Target, ribosome maturation factor RimM from Actinomycetes: MFIVDTADLPTIDDPDEFYDHELEGMRVITVDGTAVGVVREVLHTAAGELLSVKADPDGREVLVPFVSAIVTSVSRETSTVCIDPPDGLLNLDQV

Starting nanobody, numbered sequentially along the chain: EVQLVESGGGVVQPGGSLRLSCVASRILDRDSYVAWYRQTPGNQRDWLATIFHLGLTMYADSVKGRFTVSRDNAKNTVYLQMNSLRPEDTALYYCRDKYSSYWGQGTLVTVSS

Predicted complex (target, then binder):
């Protein structure tokens, strides 16, 4: 098993390499360590895939684009998706 | 590093429309996105919309249905079409990509009643 820093190699874990059932149940975190939630469902659209994530604190749906611009790593070993979204896109801490 | 330059701001009456431009210094690729923000004095920058390489778009609830983001890859330009403008949309508007280290100068939109 190789887990390689995405800064050195941009795509070892290509988002197209995962089936829906592999992603469902994975925990989603940001690169700064903030927990987002758990993948409930993979949504397939004409423009690509979205992860429907059940957010930990309130259970609300957070839509995460499953694209290389956002997803820095996916680990089958730890069942974790690490993301680096634009500030404010997920609206996790907004009151 | 990609530099992004905002333009297209101006003065418009409520209910009016305006299209902002965000010109990138080099070709945006599959690992990039362009996000639009706005800021009023004394406040944090608010995220408005993002467009990803393959055309997926996402919007803040406050602008959904009124603002549309689009892209012209031949011109390395991303647009923000703003319709049904309101006085509260008055702000300095910015665009950024994934790799931007600094905010640009922005482009001012004034919606005068």

All structures and binding outcomes described here are computed predictions, not measurements.

The first mutant carries K98R in the nanobody's CDR3, where the lysine hydrogen-bonds to the backbone of target A69. The replacement is predicted to weaken binding, so the starting design remains the parent. No reliable binding pose emerges. Arginine keeps the charge, but its longer, flatter end may not fit where lysine meets the backbone.

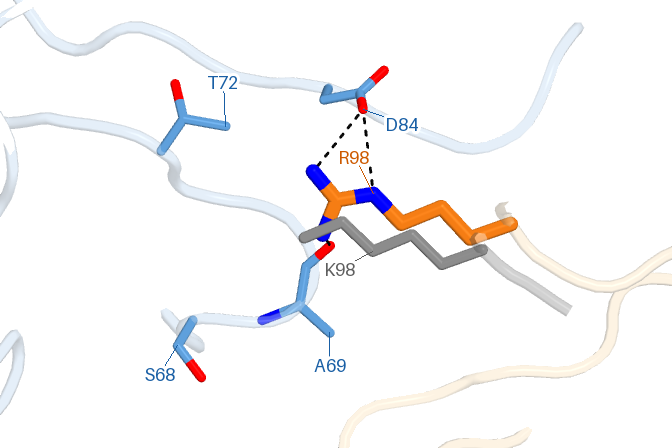
K98R near target S68, A69, T72 and D84, with the old side chain gray, the new one orange and target residues blue. Dashes in these pictures mark polar contacts in a single prediction; the text goes by what most predictions agree on, which may be fewer bonds.

D31E and A35F come together in CDR1. D31 hydrogen-bonds to target S68, while A35 only grazes target P86. This mutant underperforms in silico and cannot be placed on the target with confidence. Glutamate could overshoot the serine, or phenylalanine could crowd the interface; the pair does not distinguish these possibilities.

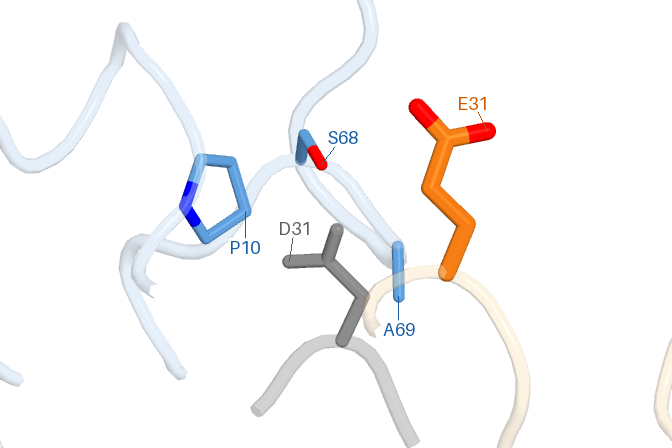
D31E beside target P10, S68 and A69.

G55S adds a small polar side chain in CDR2, at a glycine that just brushes target A47. It is predicted to be deleterious, and the pose becomes uncertain. So faint a contact explains little, but the loop may need a backbone shape that glycine adopts most easily.

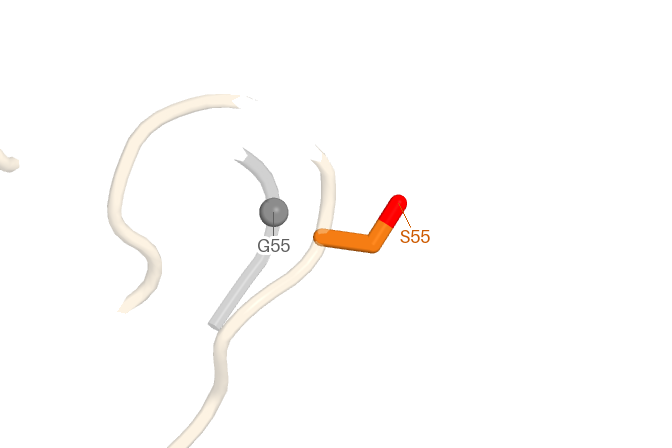
G55S overlaid on the parent's pose, with no target residue close enough to draw.

The next mutant combines Y33K in CDR1 with T50V in CDR2. Y33 rests against target P86, and T50 against target L89. Together the replacements are predicted to weaken binding, and no dependable pose is found. Lysine gives up a ring that suits proline, though the loss of threonine's hydroxyl could also matter.

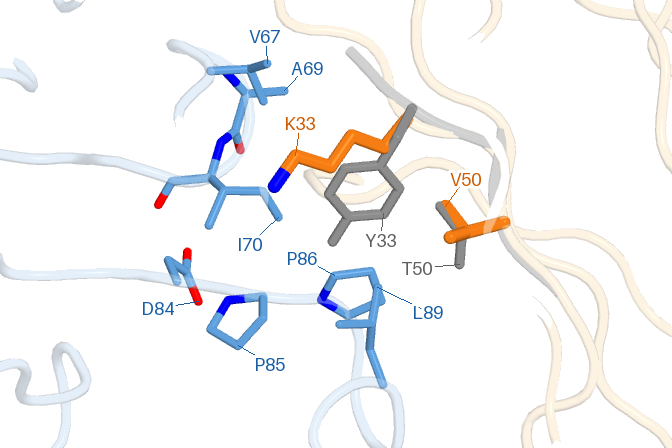
Y33K and T50V overlaid on the parent's pose, near target I70, P86 and L89.

Y33W changes only the tyrosine lying on target P86. The mutant outperforms in silico and becomes the parent. Tryptophan keeps the same partner, and its broader aromatic face probably covers the proline ring more fully.

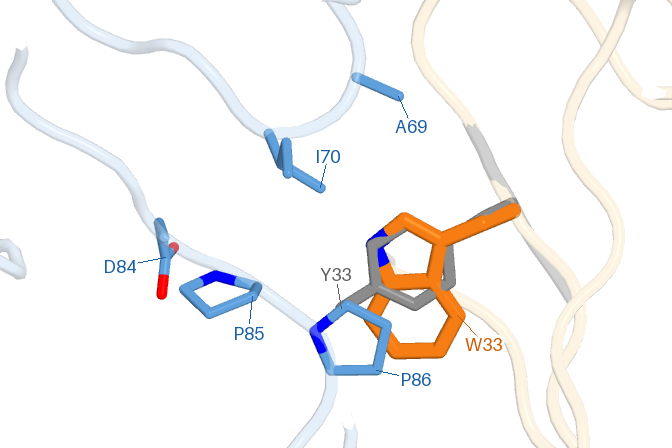
Y33W with target A69, I70, D84, P85 and P86.

G55L puts a bulky nonpolar residue at the glycine skimming target A47. The replacement is predicted to be strongly deleterious, leaving no credible pose. With both serine and leucine unfavorable, the likely constraint is loop geometry or space rather than polarity.

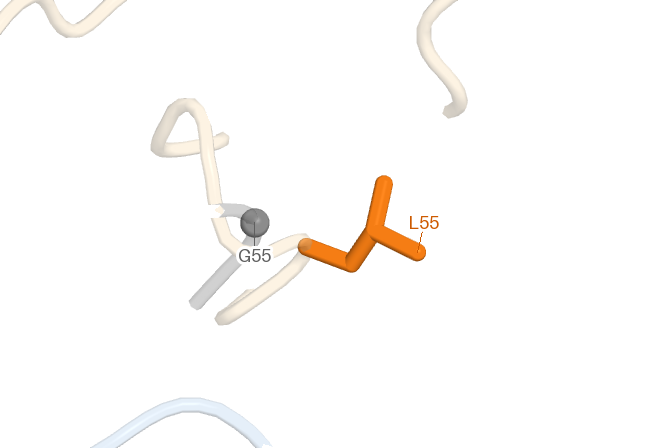
G55L, with no target residue near enough to show.

A35L and L54W enlarge the alanine at the edge of target P86 and a CDR2 leucine with no consistent target contact. Binding is predicted to weaken sharply. The complex has no well-defined arrangement, and while either larger side chain could obstruct it, this mutant cannot say which.

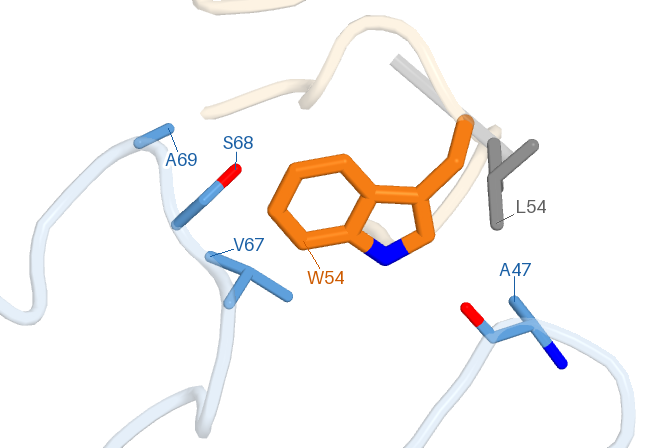
L54W overlaid on the parent's pose, near target A47, V67, S68 and A69.

L56V and M58I alter neighboring nonpolar contacts in CDR2. L56 lies against target A47, L50 and P65, and M58 against target L63, P65 and L89. The mutant underperforms by a wide margin in silico, with no trustworthy pose. Both new side chains are shorter, so one or both may fall short of this hydrophobic surface.

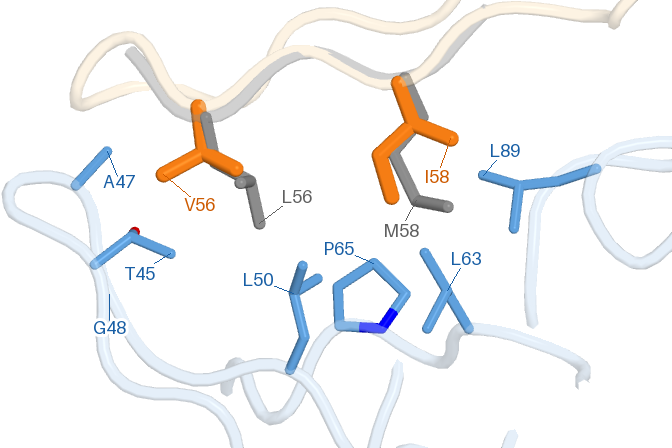
L56V and M58I overlaid on the parent's pose, among target A47, L50, L63, P65 and L89.

L54G removes the side chain that has no stable partner, while L56I reshapes the one touching target A47, L50 and P65. The pair is predicted to be beneficial, and both replacements join W33 in the new parent. I56 keeps the leucine's partners and adds target G48, and G54 lightly touches target A47. Elsewhere, binder T50 gains contact with target P86, while the backbone of binder R30 loses a hydrogen bond to target S68. A more pliable loop or a closer fit by isoleucine could explain the gain, but neither replacement is tested alone.

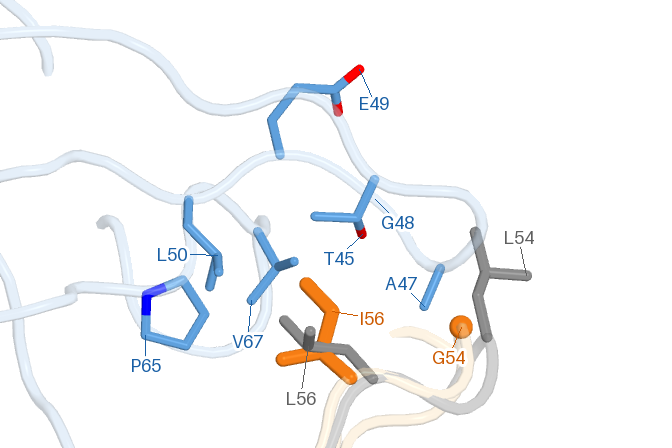
L54G and L56I beside target A47, G48, L50 and P65.

S32N replaces a CDR1 serine that makes only glancing contact with target A69. It is predicted to strengthen binding and is carried forward into the parent. Asparagine touches A69 just as lightly, but the hydrogen bond from the binder's R30 backbone to target S68 returns. The benefit may therefore be indirect, through the shape of CDR1.

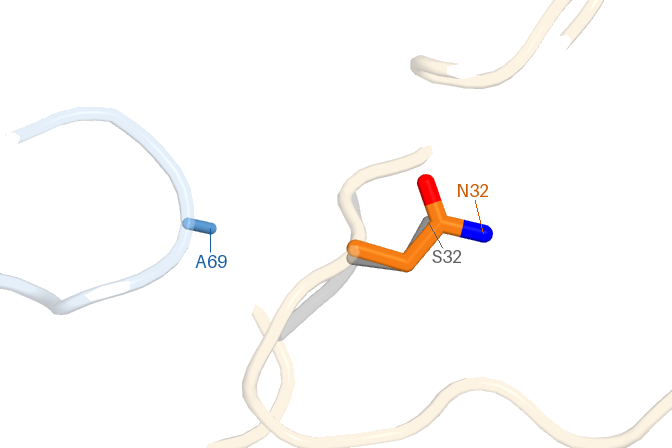
S32N next to target A69.

A35L now appears alone, at the alanine bordering target P86. The replacement is predicted to weaken binding greatly, and the nanobody finds no convincing pose. This position seems to have little spare room, which could also account for the earlier mutants carrying leucine or phenylalanine here.

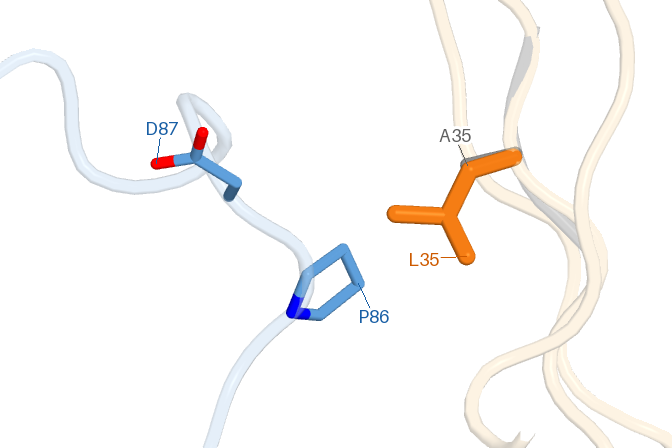
A35L overlaid on the parent's pose, near target P86 and D87.

W33Y and I56L restore two starting residues. In the parent, W33 covers target P86, and I56 meets target A47, G48, L50 and P65. The double reversion underperforms in silico. Y33 touches target I70 as well as P86, but L56 loses target G48, and binder R30 loses its backbone bond to target S68. The result fits the earlier preference for tryptophan, without establishing how much isoleucine contributes.

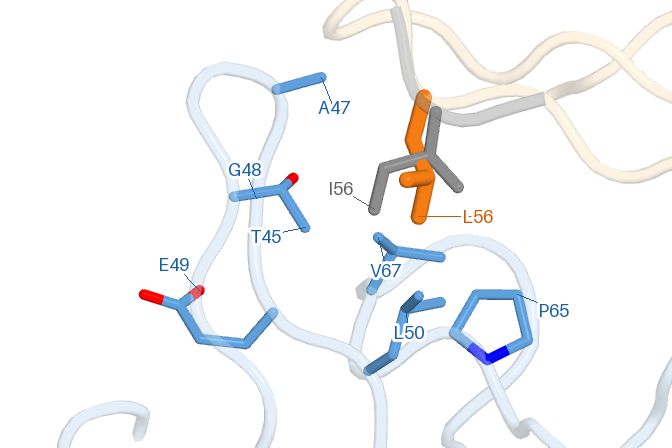
I56L with target A47, G48, L50 and P65.

M58F puts an aromatic ring in place of the methionine nestled against target L63, P65 and L89. This is predicted to be highly deleterious. Phenylalanine keeps those partners, but contacts around it change. Binder Y37 trades its hydrogen bond to the backbone of target D87 for another to the same residue, and binder W47 leaves target L89 and gains D87. Binder F52 picks up target P86, while the R30 bond to target S68 disappears. The rigid ring probably forces adjustments that flexible methionine avoids.

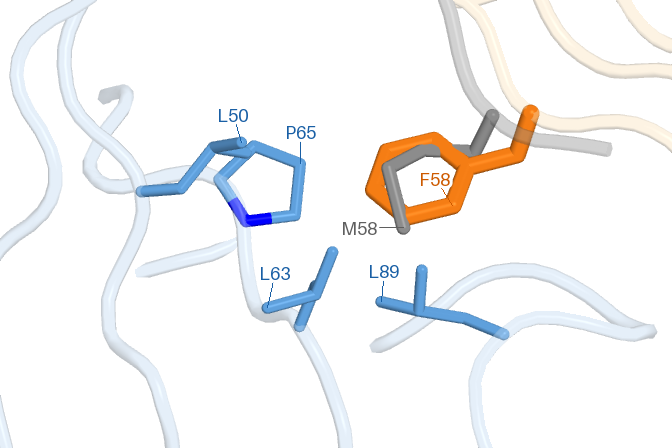
M58F among target L50, L63, P65 and L89.

T50I is paired with I56Q. T50 touches target P86 and L89, while I56 spans target A47, G48, L50 and P65. The mutant falls far below the parent in silico. I50 retains only P86 and Q56 only A47, and binder F52 also loses target L89. Glutamine's polar amide seems a poor match for this nonpolar patch, and the larger isoleucine may disturb the fit around L89; their shares are unresolved.

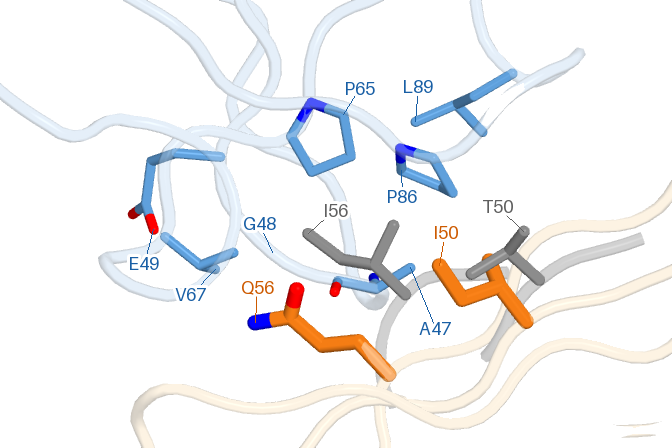
T50I and I56Q near target A47, G48, P65, P86 and L89.

D31A and F52V shrink two side chains. D31 hydrogen-bonds to target S68, and F52 in CDR2 sits among target P65, V67, A69, I70 and L89. A large loss of binding is predicted. The nanobody shifts on the target, leaving A31 grazing A69 and V52 touching only V67, and binder R30 no longer bonds to target S68. Removing a polar anchor and a central ring together plausibly lets the interface slip.

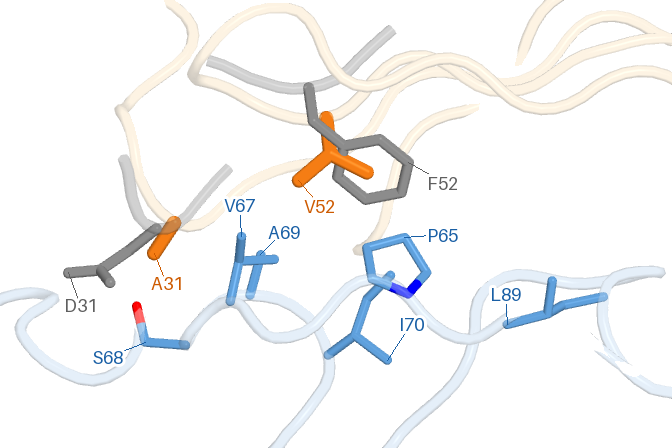
D31A and F52V with target P65, V67, S68, A69, I70 and L89.

R30M and I56M introduce methionines in CDR1 and CDR2. R30 bonds through its backbone to target S68, and I56 contacts target A47, G48, L50 and P65. The combination is predicted to be deleterious. M56 keeps all the isoleucine's partners, whereas M30 has no persistent target contact. CDR1 may have moved, or methionine may fit less snugly at 56, and the two effects cannot be separated.

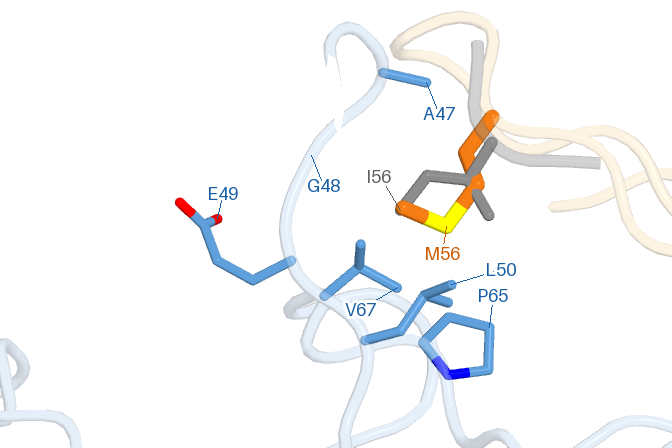
I56M beside target A47, G48, L50 and P65.

The best design carries S32N, Y33W, L54G and L56I. It far outperforms the starting nanobody in silico, although its predicted interface is only moderately confident.

Its sequence is: EVQLVESGGGVVQPGGSLRLSCVASRILDRDNWVAWYRQTPGNQRDWLATIFHGGITMYADSVKGRFTVSRDNAKNTVYLQMNSLRPEDTALYYCRDKYSSYWGQGTLVTVSS

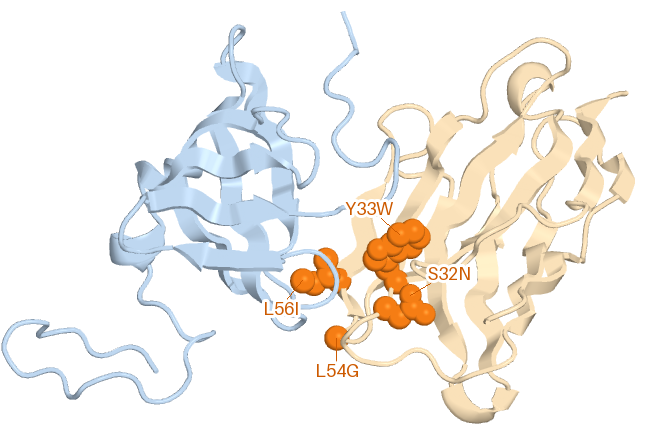
The final complex, with the target pale blue, the binder pale orange and side chains that differ from the start as orange spheres.

On this target, the predictions favor a closely fitted hydrophobic center. The binder supplies a broad aromatic ring at 33 for target P86, phenylalanine at 52 for the surface around target V67 and I70, and flexible methionine at 58 for target L63, P65 and L89. Isoleucine at 56 covers target A47, G48, L50 and P65, while binder T50 and framework W47 also meet target L89. Around this center, the favored design keeps hydrogen bonds from D31 and the R30 backbone to target S68, from K98 to the target A69 backbone, and from framework Y37 to the target D87 backbone. Asparagine at 32 and glycine at 54 may help by shaping the loops.

The clearest things to avoid, each predicted to weaken binding on its own, are leucine at 35, serine or leucine at 55, phenylalanine at 58 and arginine at 98. Shrinking 31 or 52, altering 50, and placing a short or polar residue at 56 also look unfavorable, though that evidence comes only from paired replacements.